The target is a thioesterase from Gammaproteobacteria.

Target sequence: MSRQHLRFPHEKRVHRHQLKVRISDLNYGQHLGHDALVSLLHQARVSWWAAHGLAEWDIGGVGTVIADLAVEYRAEAFWDDCLTIELAVGEVGRKGAEIWHRIVKSHPEGEQEIAIARIGMVFFDFQARQAVAVPDVFHQVIKAPLRLSTEGLSSSESVASAENRLSSQGDVDVT

Starting binder sequence: SRYYAFWYRREGDDVYLYAERGDDVSFFKFNLKDLDSALKKLREWLEKQGFSSLFDVLLKEIR

Folding the sequences together gives this model.
Amino acid sequence: MSRQHLRFPHEKRVHRHQLKVRISDLNYGQHLGHDALVSLLHQARVSWWAAHGLAEWDIGGVGTVIADLAVEYRAEAFWDDCLTIELAVGEVGRKGAEIWHRIVKSHPEGEQEIAIARIGMVFFDFQARQAVAVPDVFHQVIKAPLRLSTEGLSSSESVASAENRLSSQGDVDVT
Amino acid sequence: SRYYAFWYRREGDDVYLYAERGDDVSFFKFNLKDLDSALKKLREWLEKQGFSSLFDVLLKEIR
């Protein structure tokens, strides 16, 4: 069986999450572990919900569970690397949706893709123990303007150089 | 260039796993009703595929 390439749907982005690789994220070989990478994907989704005042256990009154996961590990990341995790929403079904993740490391000469991942997310009523319909608030969230969250980074350490920040806005936005 | 890929999918109580390392592919399957008896083989399969660190992550998601 040949490898199937995961292809991130760039036109369907909903969120960006920036972070620095911590020493606790490293494996034996001193690079970002396969398990730590999956945990960072989860954190990016939690930060996406939080940006909209939501939590994975309460999106319109229901929670979420993961039905499947696919990850392509394309390059290694190391301690103190600055990573951006882009989130996109793929197919939306009756009771769930595909959530896509693209992890990149930014450097002066461009971006390096660290991994591409997809999960099948299912909306779930834990009290009734059953899958439920996609809540209306989810449809509102995926149409909202793209947002950025950060963890362990200052705004001056983001992907873009600070020197271009003023030319992109009329007023300075400090966040 | 070498790509490492890991997939799992749950269909009811059946859990299907798939791993790629270069041209090497491997499958593993178990039923959640048999999880306790499958744990040793699941751990060994993950280790053989180079994904031993995903054992606890996977158990968190499927239990």

Nothing here was measured; all structures and outcomes are computed predictions.

Should the binder carry L to F at position 54, its predicted affinity will fall sharply. In the starting design, our first reference, L54 lies in the second helix and rests against target H34 and D35. The mutant has no reliable modelled pose, which suggests that a rigid aromatic ring fits poorly where leucine sits.

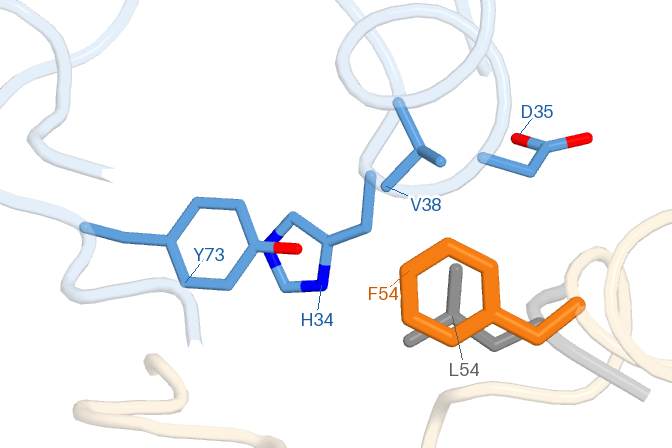
L to F at position 54, with the old side chain in gray, the new one in orange, and target H34, D35, V38 and Y73 in blue. In every panel, a dashed line is a polar contact in that particular model; some don't hold up in repeat predictions, and the text doesn't count them.

One would expect the mutant with E to L at position 61 to bind far more tightly than the reference. The glutamate, also in the second helix, only grazes target I66, whereas leucine packs against it. A nonpolar side chain is probably a better partner for isoleucine than a charge that is costly to bury. This mutant becomes the reference.

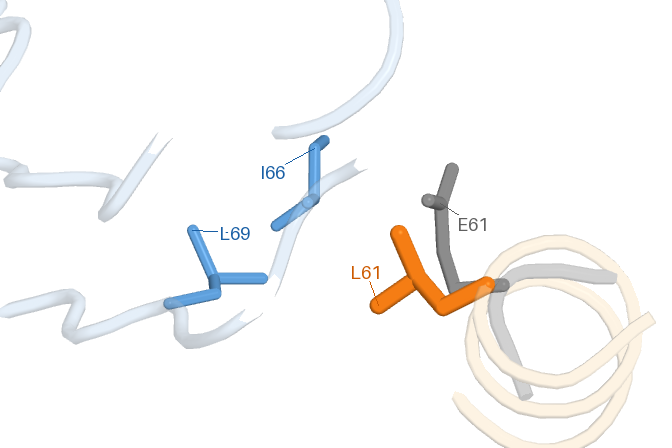
E to L at position 61, with target I66 and L69.

For G to Y at position 22, the predicted change in binding is essentially none. This binder loop loses a backbone hydrogen bond to target R3, and the tyrosine finds no lasting partner, while binder F27 gains contact with target M1. These shifts may offset each other or simply matter little. The reference stands.

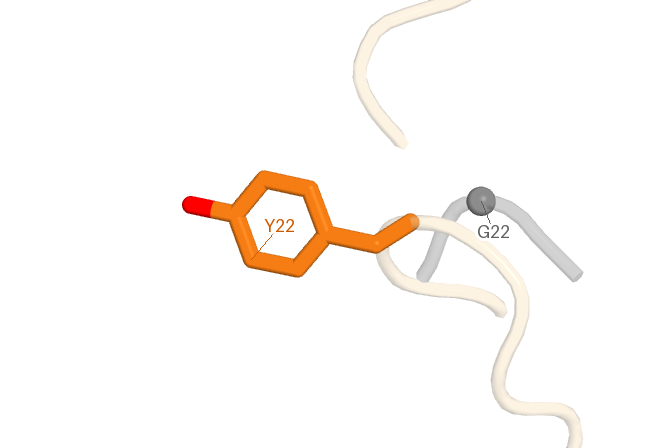
G to Y at position 22, with no target residue near enough to draw.

Should the binder carry both Y to R at position 4 and W to Y at position 7, its predicted affinity will rise. Both lie in the first strand. Arginine keeps the backbone hydrogen bond and packing with target Y73 but gives up H34. The smaller ring at position 7 retains target A70 and leaves Q4, L6 and R118, while binder A5 now meets target E72. The strand may settle more comfortably, though neither mutation can be credited alone. Both pass into the new reference.

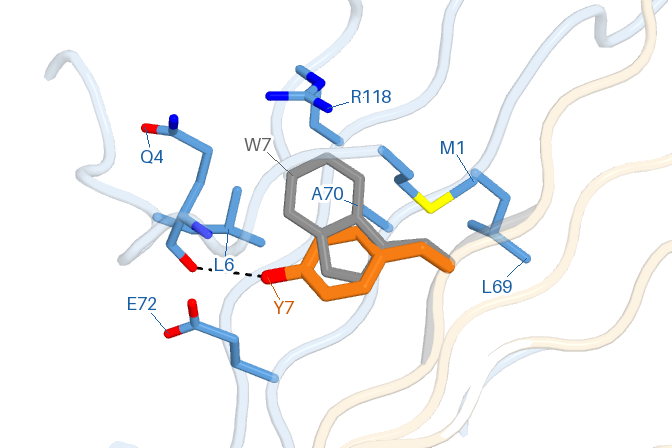
W to Y at position 7, with target residues including Q4, L6, A70, E72 and R118.

A mutant combining G to N at position 22 with L to V at position 61 would be expected to bind much more weakly. The loop gives up a marginal contact with target R3, and valine still touches target I66. Since position 22 tolerates tyrosine, suspicion falls on valine, which is shorter than leucine and less suited to a helix, but the effects are not separated. Neither mutation is kept.

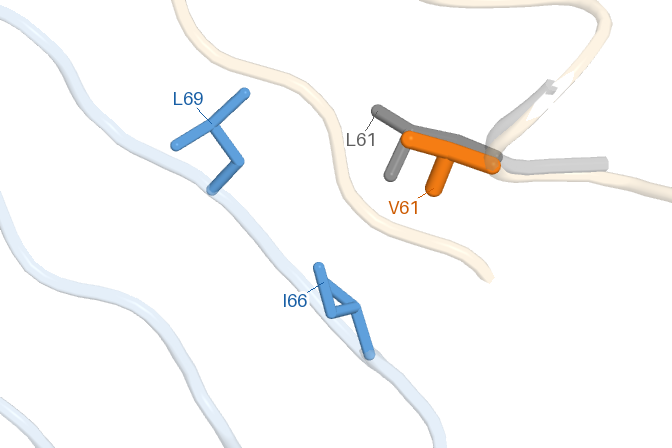
L to V at position 61, with target I66 and L69.

For L to K at position 54, the computed change in binding is a large decrease. Where leucine lay against target H34 and D35, there is now no dependable pose. Lysine might seem a natural partner for the aspartate, but this site appears to need leucine's shape and nonpolar surface more than an opposite charge. Leucine stays.

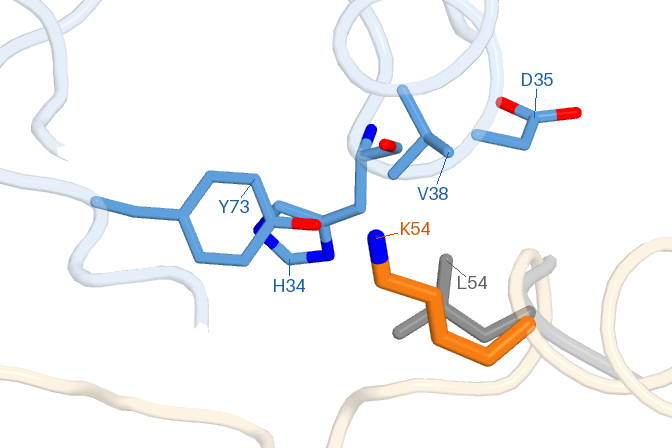
L to K at position 54, overlaid on the earlier design's pose, with target H34, D35, V38 and Y73.

If the binder carries Y to F at position 3 and F to Y at position 6, its modelled affinity will drop steeply. In the reference, loop residue Y3 just brushes target Y73, and the backbone of F6 hydrogen bonds to that of target V71. The mutant cannot be placed with confidence. One hydroxyl is removed and another added, and the contacts do not reveal which matters. The reference is unchanged.

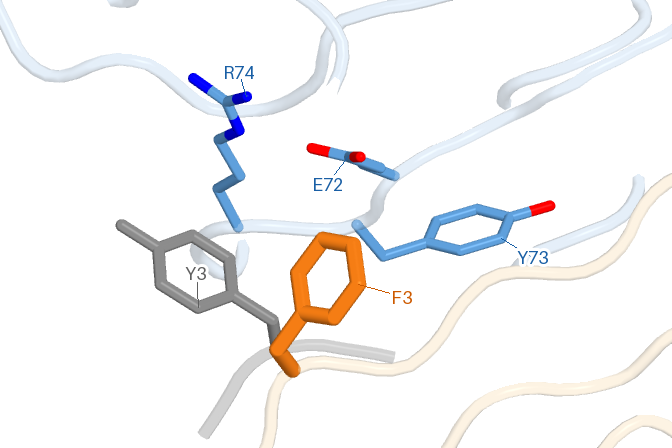
Y to F at position 3, overlaid on the earlier design's pose, with target E72, Y73 and R74.

One would expect F to H at position 6, together with Y to H at position 18, to weaken binding greatly. Binder H6 keeps the backbone bond to target V71, packs against V71 and Y73, and hydrogen bonds to Y73. Position 18, in the second strand, loses target M1, while binder V57 reaches target V38. Added contacts evidently need not help, perhaps because burying a polar histidine is costly. The pair is set aside.

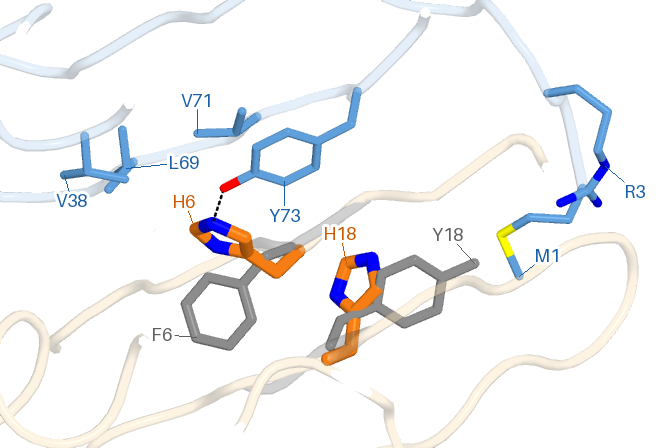
F to H at position 6 and Y to H at position 18, with target residues including M1, V38, V71 and Y73.

For Y to F at position 3 with L to S at position 54, the prediction is a large decrease in binding. No trustworthy pose remains to preserve the light touch on target Y73 or the packing against target H34 and D35. Small, polar serine is a plausible cause, given the other results at position 54, although position 3 may contribute. Neither mutation goes forward.

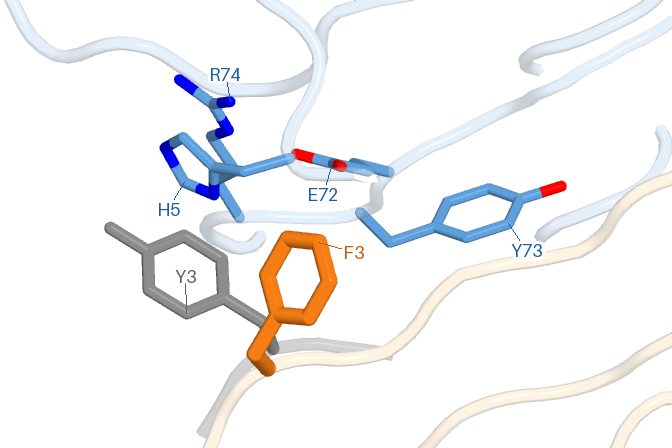
Y to F at position 3, laid onto the earlier design's pose, with target H5, E72, Y73 and R74.

Should the binder carry F to P at position 6, its predicted affinity will fall steeply. Binder F6 pairs through its backbone with target V71, but the mutant's placement is uncertain. Proline lacks an amide hydrogen and restricts backbone geometry, so it probably disrupts the pairing of the strands. The reference keeps phenylalanine.

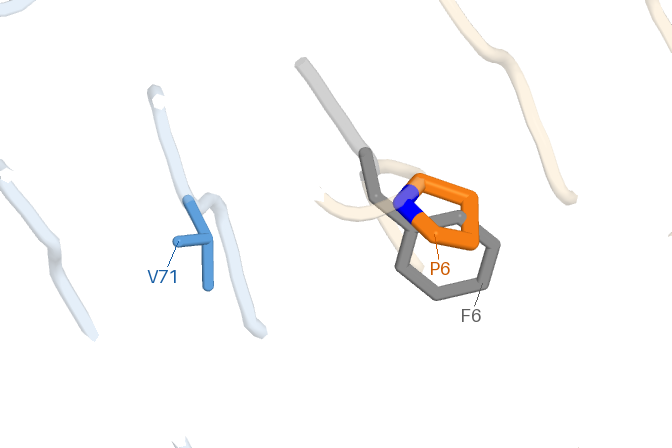
F to P at position 6, overlaid on the earlier design's pose, with target V71.

One would expect the mutant with R to Y at position 4 and V to L at position 57 to bind more weakly than the reference. Tyrosine regains target H34 while holding Y73. Position 57, in the second helix, trades target D35 for V38, and the backbone of binder G50 gains a hydrogen bond to target H34. These contacts do not explain the decline, and neither mutation is retained.

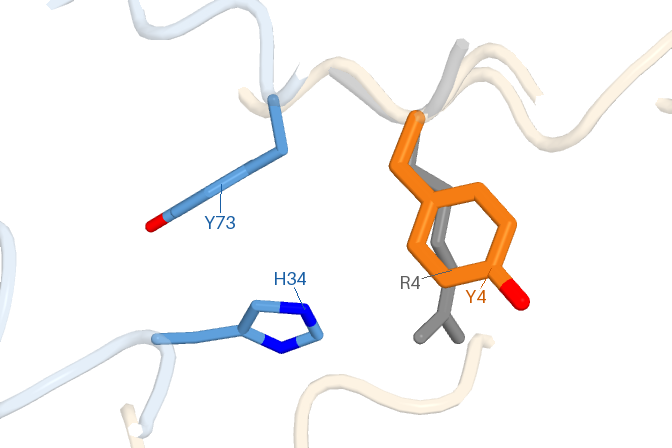
R to Y at position 4, with target H34 and Y73.

The computed effect of S to H at position 53 is a large loss of affinity. Serine, in the second helix, touches target D35 and hydrogen bonds to its backbone. Histidine keeps the touch but loses the bond, while binder V57 picks up target V38. A small hydroxyl seems able to approach that backbone in a way the bulkier ring cannot. Serine remains.

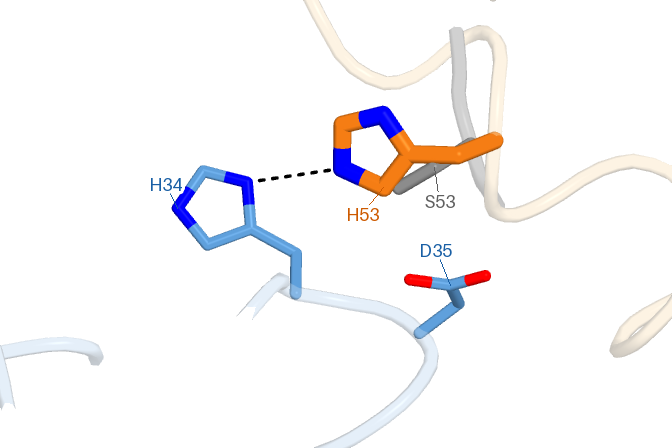
S to H at position 53, with target H34 and D35.

If the binder carries F to V at position 6 and F to M at position 27, its predicted affinity will be far lower. Valine keeps the backbone bond to target V71 and packs against it, while position 27, in the third strand, loses target M1. Binder R9 also leaves target D68, and binder R10 loses its backbone bond to target A67. That end of the strand pairing appears to loosen, though either mutation could be responsible. Both are dropped.

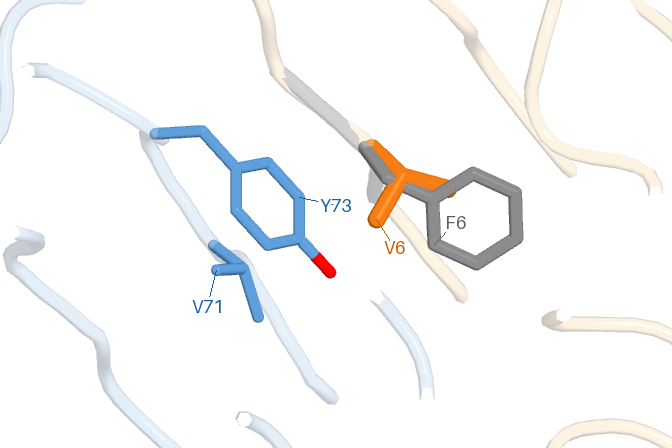
F to V at position 6, with target V71 and Y73.

The mutant with F to Y at position 27 would be expected to bind about as tightly as the reference. Phenylalanine leans on target M1, whereas tyrosine makes no persistent contact, suggesting that this interaction contributes little. The reference stays as it is.

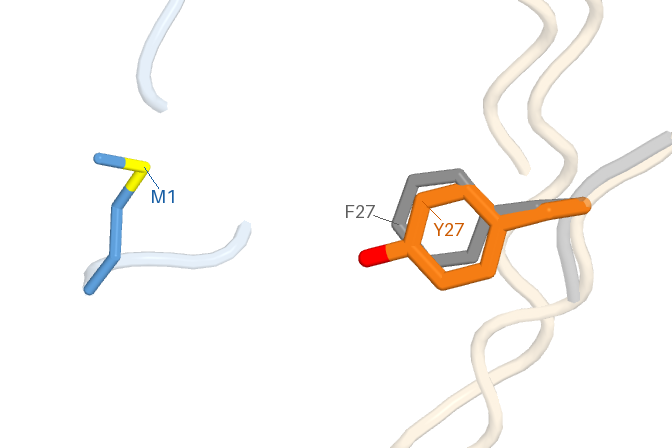
F to Y at position 27, with target M1.

For V to G at position 57, the modelled change in binding is a large decrease. Removing the side chain ends its packing against target D35, and glycine's flexibility may also destabilize the helix. Binder Y18 gains packing with target S2 and hydrogen bonds to the backbone of S2 and R3, apparently without compensating. Valine is kept.

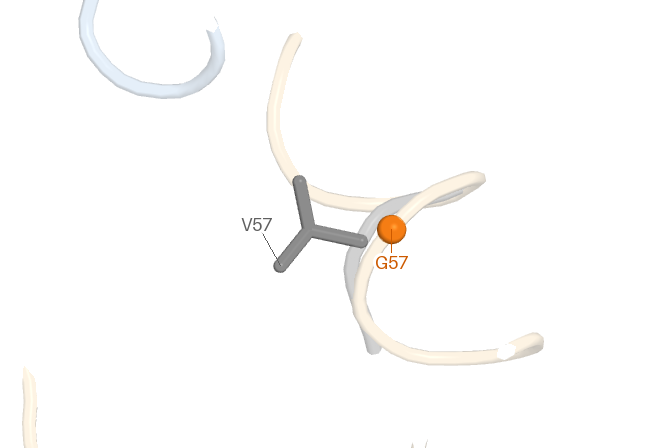
V to G at position 57, with the old binder laid onto the new pose and no target residue near enough to draw.

Should the binder carry Y to K at position 18, its predicted affinity will rise. Tyrosine rests against target M1, while lysine has no stable partner on the target, so the contacts leave the gain unexplained. Lysine may simply suit a solvent-facing strand position. This mutant becomes the reference.

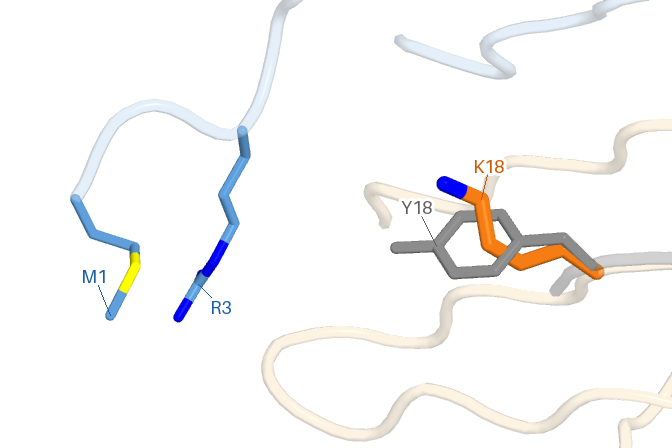
Y to K at position 18, with target M1 and R3.

The best design therefore carries Y to R at position 4, W to Y at position 7, Y to K at position 18 and E to L at position 61. It is predicted to bind far better than the start, and its interface is modelled with confidence.

Final binder sequence: SRYRAFYYRREGDDVYLKAERGDDVSFFKFNLKDLDSALKKLREWLEKQGFSSLFDVLLKLIR

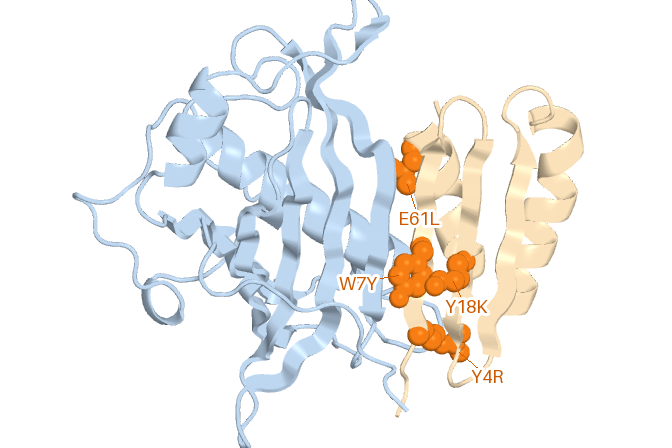
The whole final complex, with the target in pale blue, the binder in pale orange and side chains that differ from the start as orange spheres.

The predictions favor a binder whose first strand pairs with the target's strand, with backbone hydrogen bonds from binder R4, F6, Y8 and R10 to target Y73, V71, L69 and A67, respectively. Arginine at position 4 and tyrosine at position 7 are favored as a pair. Phenylalanine is the safest choice at position 6, although proline is the only replacement tested alone.

The binder's second helix supplies the other main surface, with F51 against target H34 and Y73. Here the predictions favor a small hydrogen-bonding serine at position 53 for the backbone of target D35, and aliphatic side chains beyond it: leucine at 54 against target H34 and D35, valine at 57 against D35, and leucine at 61 against I66. Contacts from binder positions 18 and 27 to target M1 appear dispensable, and lysine is preferred to tyrosine at 18. The clearest things to avoid in the binder are proline at 6, histidine at 53, an aromatic or charged residue at 54, glycine at 57 and glutamate at 61.